# Substitutions in a minibinder against a DUF3310 domain-containing protein

The binder covers a largely helical surface of its target, a DUF3310 domain-containing protein. Two phenylalanines, an isoleucine and a cysteine form a hydrophobic patch, bordered by polar and positively charged side chains.

Target sequence: MTEKVSFKFSEDKILKELYDYISATYKGHYSTNQFQSTEFIIDCGHGEGFMLGNIIKYAQRYGKKNGLNRSDLLKVAHYAIMALHINQMQNENGEIDDANK

Starting binder, 92 residues: GEEEEAEEALELLEELKKNSGKYDLLEISARLSDPDDPEMVKVAKALIKLAIKKAKKHPIGSKEKRFYLLVIARTAASFGFDDVNVLEIAKQ

Predicted structure:
Amino acid sequence: MTEKVSFKFSEDKILKELYDYISATYKGHYSTNQFQSTEFIIDCGHGEGFMLGNIIKYAQRYGKKNGLNRSDLLKVAHYAIMALHINQMQNENGEIDDANK
Amino acid sequence: GEEEEAEEALELLEELKKNSGKYDLLEISARLSDPDDPEMVKVAKALIKLAIKKAKKHPIGSKEKRFYLLVIARTAASFGFDDVNVLEIAKQ
Repeated sequence: MTEKVSFKFSEDKILKELYDYISATYKGHYSTNQFQSTEFIIDCGHGEGFMLGNIIKYAQRYGKKNGLNRSDLLKVAHYAIMALHINQMQNENGEIDDANK
Repeated sequence: GEEEEAEEALELLEELKKNSGKYDLLEISARLSDPDDPEMVKVAKALIKLAIKKAKKHPIGSKEKRFYLLVIARTAASFGFDDVNVLEIAKQ
């Protein structure tokens, strides 16, 4: 879409927040080992299951132990982005989005 | 441990002490669901130590070693452990 979108649910602002949240996880020394662990899981063919499992885990936490914790929702979104990345890697031929079919 | 409580973390620790097979370790890893529970953190660290020991018994590049490396990586990633280097362990 080339026209300016009038977002009704703050999608533009929330996407910026998510970008900043994810970017912050790339800073610091300890991210290197966690990055390697995640890449290993993906290389073993278990990446999709791991990301979907974490989506369920943090959605289930939301509104329980730590209340309506915004960071649990940001984690859900981050793992969903990782799952989309894995899906994209599996579609090497540039497969068209199912929503256009 | 010394006392058998009906807590999930204690239950998982007892399962781990039974020296369960490789698929049991993966299941225990998946049941370690709360990285903010300090008792589950302790069990996760014990699981990683056991999985490293088991991984070292298998040749570099073997299917069996790769399975234990997967258990280690899943547990470390789930709990946010930054002192576990799975690629270094793979070379041992």

The binder's fourth helix lies across target Phe40, Ile41, Cys44 and Phe50, and its fifth helix meets Gln36 and Phe40. From a binder loop, Asp34 and Asp36 form salt bridges with target Lys65 and Arg61, respectively. All structures and binding effects described here come from computation, not experiment.

## R31A

R31A is predicted to weaken binding. Binder Arg31, in the second helix, has no steady contact with the target, yet the alanine variant cannot be placed reliably. The contacts do not explain this, and arginine stays.

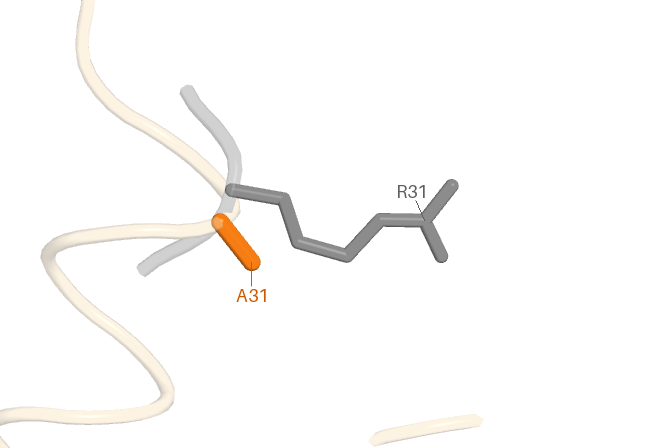
R31A, with the old side chain gray and the new one orange; target residues, blue in other close-ups, are too distant to appear. Only one of the repeated predictions is pictured each time, with dashes for its possible hydrogen bonds; the description keeps to bonds found in a majority of the models.

## A77Y

Predicted binding is essentially unchanged by A77Y. Binder Ala77, in the fourth helix, rests against target Phe50, and tyrosine also reaches Gln34 and Tyr79. A backbone hydrogen bond to target Gln34 passes from binder Gly80 to Ala76, and binder Glu5 pairs with target Lys65. The extra contacts bring no net benefit, so alanine remains.

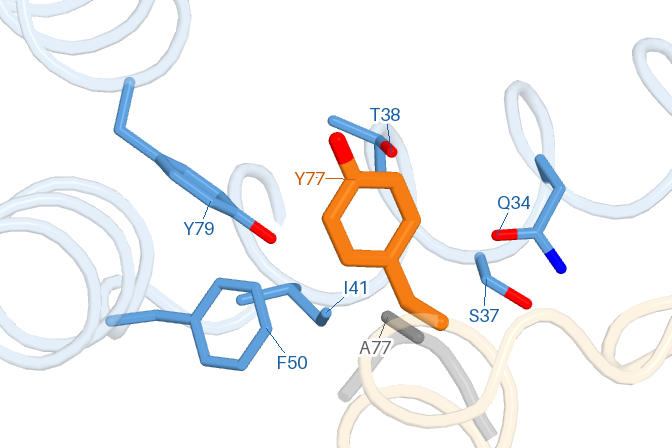
A77Y among target Gln34, Ile41, Phe50 and Tyr79.

## D34S

D34S leaves predicted binding about the same. Serine in this binder loop gives up the salt bridge to target Lys65 and only grazes it, suggesting that this charge pair contributes little on its own. The substitution is not kept.

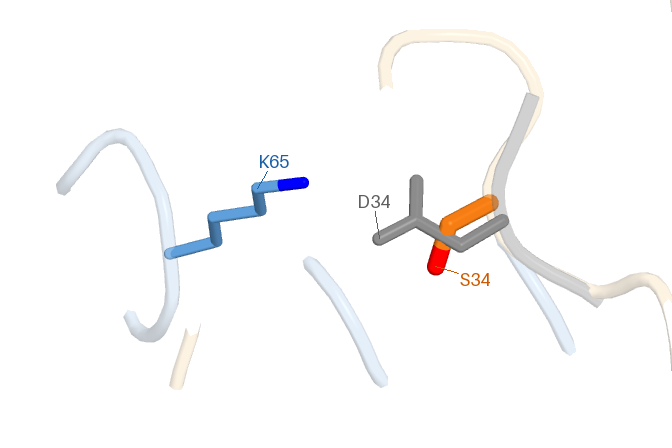
D34S beside target Lys65.

## A73H

A73H gives a far poorer predicted binder and is dropped. Binder Ala73, in the fourth helix, nestles among target Ser37, Phe40 and Ile41. With histidine, no dependable complex emerges, probably because a ring cannot fit where the methyl group sits.

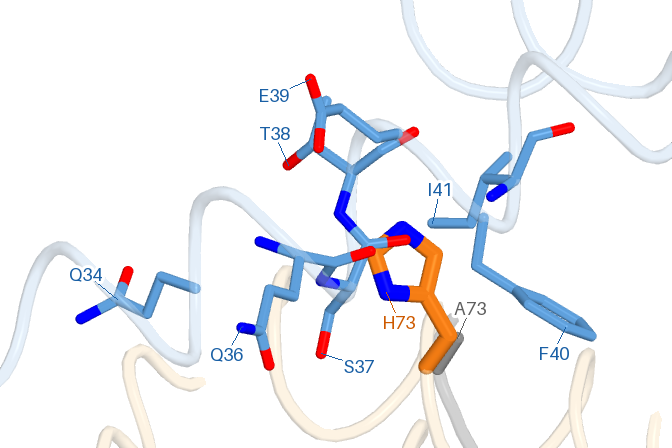
A73H overlaid on the earlier design's pose, near target Ser37, Phe40 and Ile41.

## N85Q

N85Q is predicted to weaken binding greatly. Binder Asn85, in the loop before the fifth helix, only brushes target Asn33 and Gln36, but lengthening it by one methylene leaves the binder's placement uncertain. Such light contacts do not account for the loss. Asparagine stays.

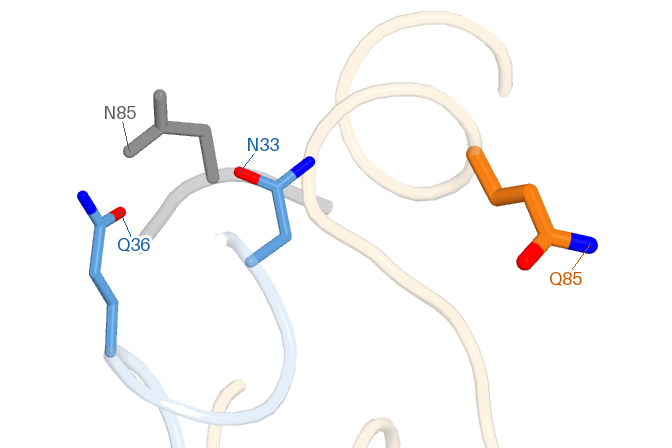
N85Q overlaid on the earlier design's pose, beside target Asn33 and Gln36.

## L70V

The L70V variant is a poorer predicted binder and is set aside. From the fourth helix, binder Leu70 reaches target Ile41, Cys44 and His46. Valine yields no reliable bound arrangement and may be too short to cover this patch.

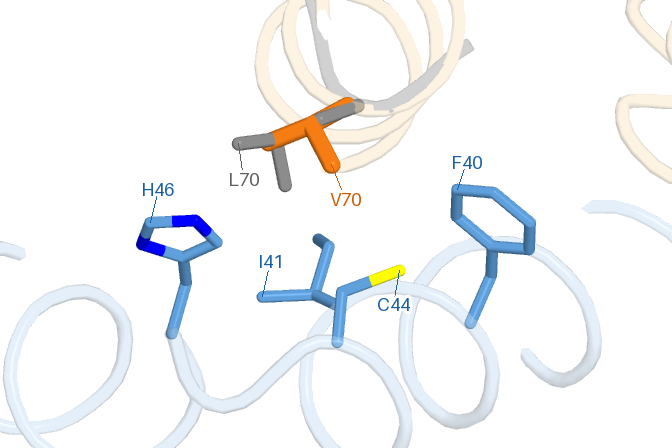
L70V facing target Phe40, Ile41, Cys44 and His46.

## R74L

Predicted binding weakens with R74L. Binder Arg74, also in the fourth helix, lies against target Ile41 and Phe50, presumably through its long hydrocarbon stem. The leucine variant has no well-defined placement, perhaps because a shorter, branched chain fits poorly. It is discarded.

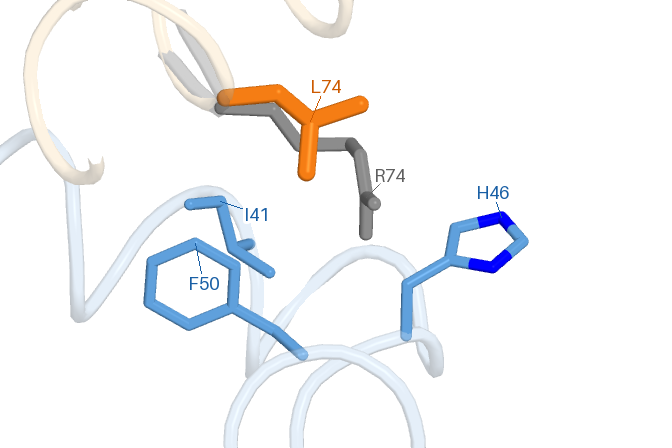
R74L near target Ile41, His46 and Phe50.

## S78I

S78I makes a much poorer predicted binder. Binder Ser78, late in the fourth helix, makes only glancing contact with target Phe50 and Lys57. Isoleucine gives no trustworthy complex, possibly because its bulk crowds the interface, so serine is retained.

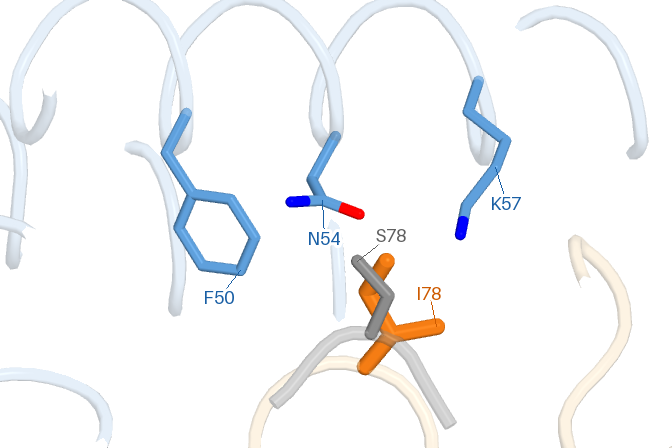
S78I near target Phe50, Asn54 and Lys57.

## S33A and I52V

Together, S33A and I52V are predicted to weaken binding. The binder's loop residue Ser33 skims target Lys57, while its third-helix Ile52 makes no persistent target contact. The variant cannot be positioned with confidence, and the contacts single out neither substitution. Both are dropped.

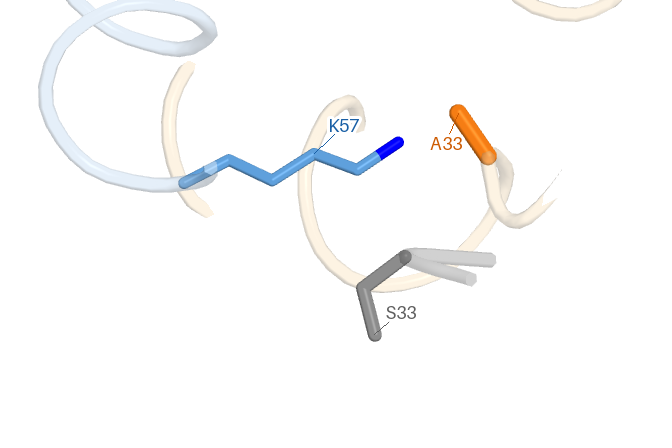
S33A beside target Lys57.

## R74M and L87Y

R74M with L87Y is predicted to strengthen binding. Binder Met74 preserves arginine's packing against target Ile41 and Phe50 with a flexible, uncharged chain. In the fifth helix, binder Leu87 contacts only target Gln36. Tyrosine extends that packing to target Glu39 and Phe40, and hydrogen bonds to their backbones and to Asp43.

Elsewhere, binder Asp82 gains a salt bridge to target Lys27, while backbone hydrogen bonds to target Asn33 and Gln34 disappear. Tyrosine's ring and hydroxyl plausibly suit this mixed surface, but the step does not separate the two substitutions. Both enter the best design so far.

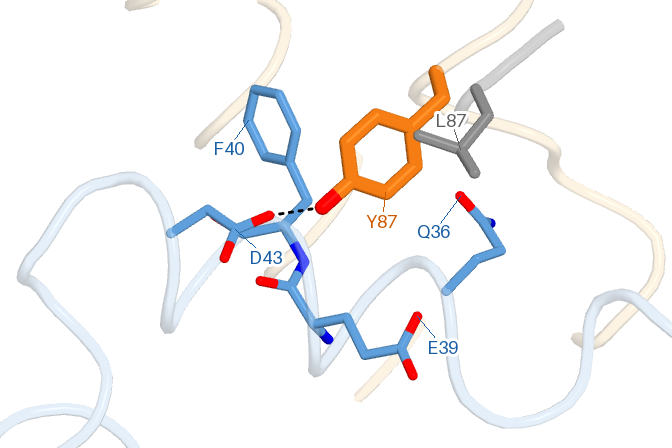
L87Y with target Gln36, Glu39, Phe40 and Asp43.

## L70Q

L70Q yields a poorer predicted binder. Leucine's packing against target Ile41, Cys44 and His46 gives way to faint contact with Phe40, Cys44 and His46. Binder Asp82 also trades target Lys27 for Asn33. A polar amide seems ill suited to this largely hydrophobic patch, and leucine stays.

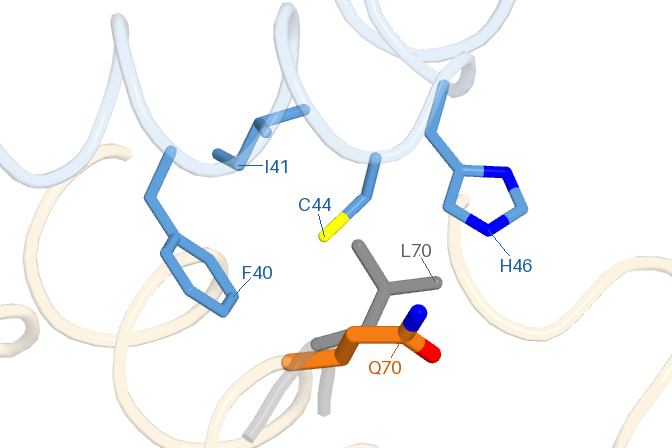
L70Q facing target Phe40, Ile41, Cys44 and His46.

## V86N

Predicted binding weakens sharply with V86N. Binder Val86, in the fifth helix, sits against target Phe40, whereas the asparagine variant finds no convincing placement. The aromatic ring likely needs a nonpolar partner, and valine is kept.

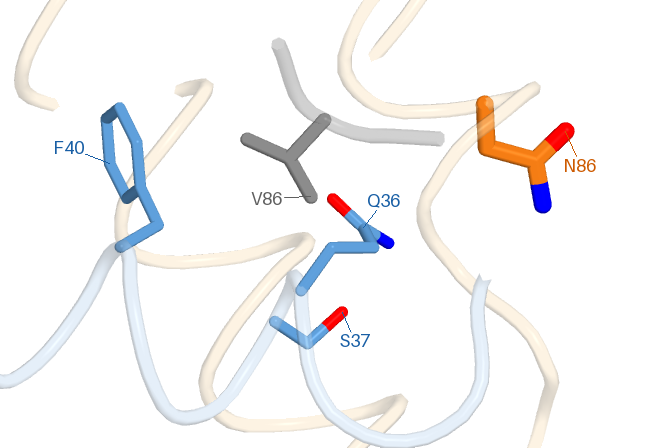
V86N overlaid on the earlier design's pose, near target Gln36, Ser37 and Phe40.

## L69A and Y87D

Combining L69A and Y87D is predicted to weaken binding. In the fourth helix, binder Ala69 still touches target Phe40, as leucine does. Binder Asp87 contacts and hydrogen bonds to target Gln36 but loses Glu39, Phe40 and Asp43. Reduced hydrophobic coverage and repulsion from the two target acids could both contribute. Neither substitution is carried forward.

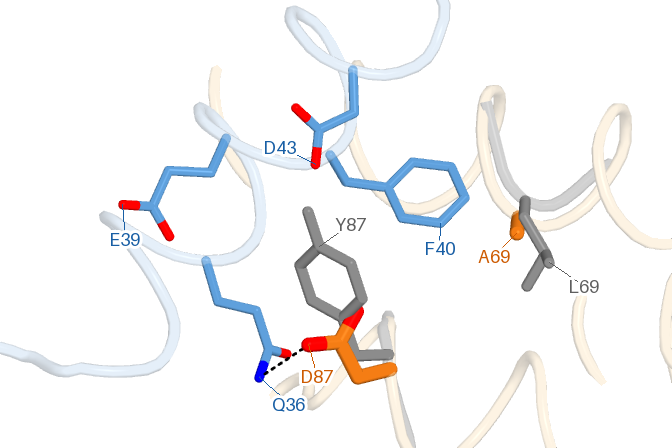
Y87D and L69A with target Gln36, Glu39, Phe40 and Asp43.

## A77V

A77V produces a better predicted binder. Valine keeps alanine's contact with target Phe50 and adds Ser37 and Ile41. Binder Ala76 and Phe81 gain backbone hydrogen bonds to target Gln34, and binder Asp82 shifts from target Lys27 to Tyr30. Binder Ala73 loses target Phe40, and binder Tyr87 loses its hydrogen bond to target Glu39.

A compact hydrophobic group appears to fill this space better than either alanine or the much larger tyrosine. Val77 joins the best design so far.

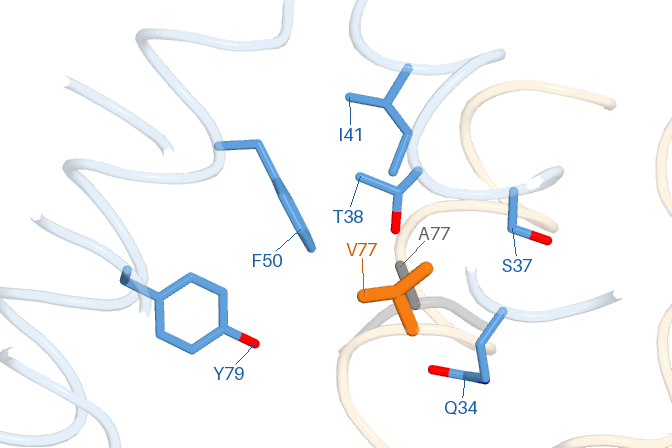
A77V among target Gln34, Ser37, Ile41 and Phe50.

## D34A and F81Y

D34A with F81Y is predicted to weaken binding greatly. In the best design so far, binder Asp34 pairs with both target Arg61 and Lys65, and alanine holds neither. At binder loop position 81, tyrosine keeps the backbone hydrogen bond to target Gln34. Binder Leu25 and Leu26 gain contacts, while binder Glu5 loses its salt bridge to target Lys65.

Lost charge pairing may matter, but D34S is neutral in the starting design, so the added hydroxyl at position 81 could also be responsible. Both substitutions are dropped.

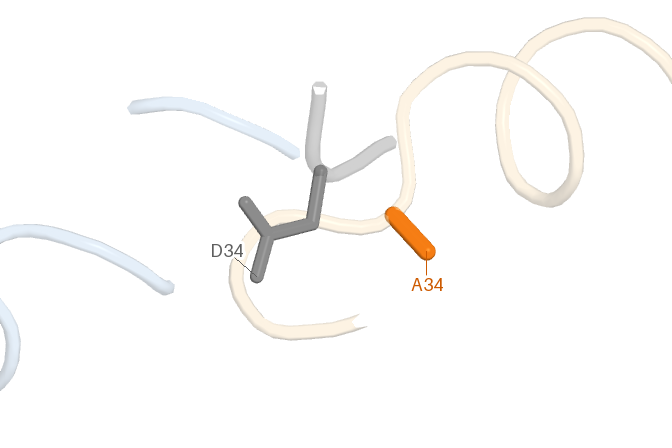
D34A, with the old binder overlaid on the new pose and no target residue near enough to draw.

## D34E and V84R

The variant carrying D34E and V84R is a poorer predicted binder. Binder Glu34 keeps the salt bridge to target Arg61, but both it and binder Glu5 lack one to Lys65. In the loop before the fifth helix, binder Val84 grazes target Asn33 and Ser37, and arginine grazes only Asn33. Binder Asn85 gains hydrogen bonds to target Asn33 and Gln36. Altered charge pairing or the bulky arginine may outweigh that gain, and neither substitution is kept.

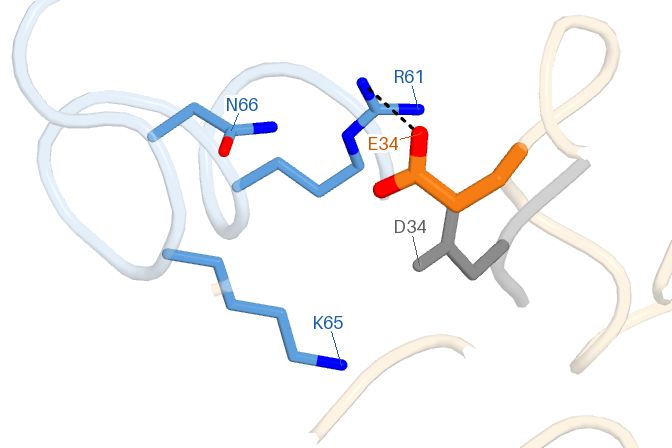
D34E near target Arg61, Lys65 and Asn66.

## N85L

N85L severely weakens predicted binding and is discarded. Binder Asn85 again lies lightly against target Asn33 and Gln36, and leucine leaves the complex unresolved. Since glutamine also fares badly, asparagine may support the shape of the binder's loop.

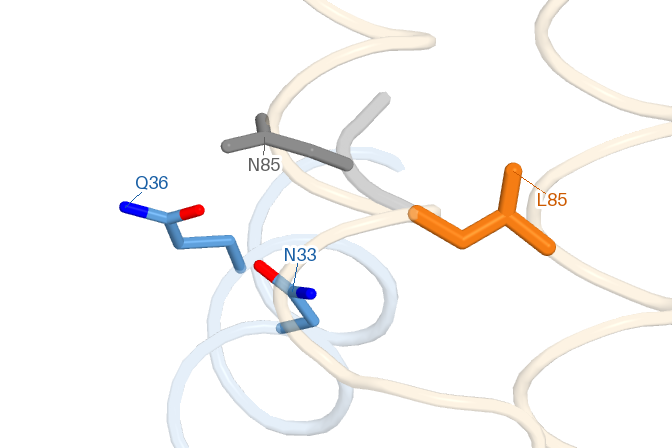
N85L overlaid on the earlier design's pose, beside target Asn33 and Gln36.

## L26G

L26G is predicted to strengthen binding. Binder Leu26, in the second helix, has no stable target contact, and glycine only just reaches target Gly49 and Phe50. The gains lie nearby: binder Tyr23, Leu25 and Glu27 now meet target Glu48, His46 and Gly53, respectively, although binder Glu5 loses its salt bridge to target Lys65. Removing the side chain may let the helix settle closer to the target. Gly26 is kept.

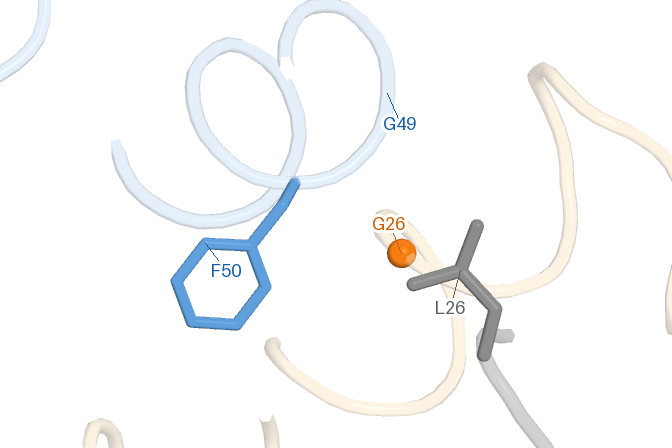
L26G, with the old binder overlaid on the new pose, near target Gly49 and Phe50.

## The design with L26G, R74M, A77V and L87Y

The best design overall carries these four substitutions. It is a far better predicted binder than the start, and its interface is modelled with confidence.

Final sequence: GEEEEAEEALELLEELKKNSGKYDLGEISARLSDPDDPEMVKVAKALIKLAIKKAKKHPIGSKEKRFYLLVIAMTAVSFGFDDVNVYEIAKQ

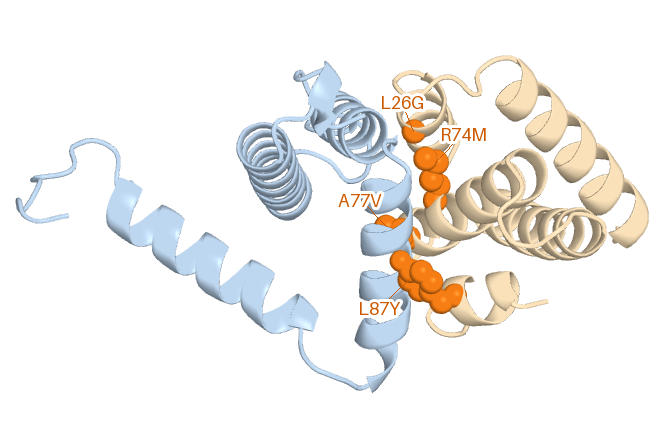
The final complex, with the target pale blue, the binder pale orange and side chains that differ from the start as orange spheres.

## What this target wants from a binder

The predictions favor closely fitted nonpolar side chains over target Phe40, Ile41, Cys44 and Phe50. On the binder, that means a small alanine at 73, leucine at 70, and valines at 77 and 86. Flexible Met74 and aromatic Tyr87 are favored as a pair, with the tyrosine hydrogen bonding to target Asp43.

Around this core, the predictions favor glycine at binder position 26, serine at 78 and asparagine at 85. Binder Asp34 and Asp36 complement target Lys65 and Arg61, although serine is tolerated at 34 in the starting design.

Changes to avoid in the binder are bulk at 73 or 78, polar amides at 70 or 86, and shorter, branched replacements at 70 or 74. Trimming Leu69 while making position 87 acidic is also disfavored. Binder Arg31 and Asn85 are best preserved, since even residues with little target contact can matter to predicted binding.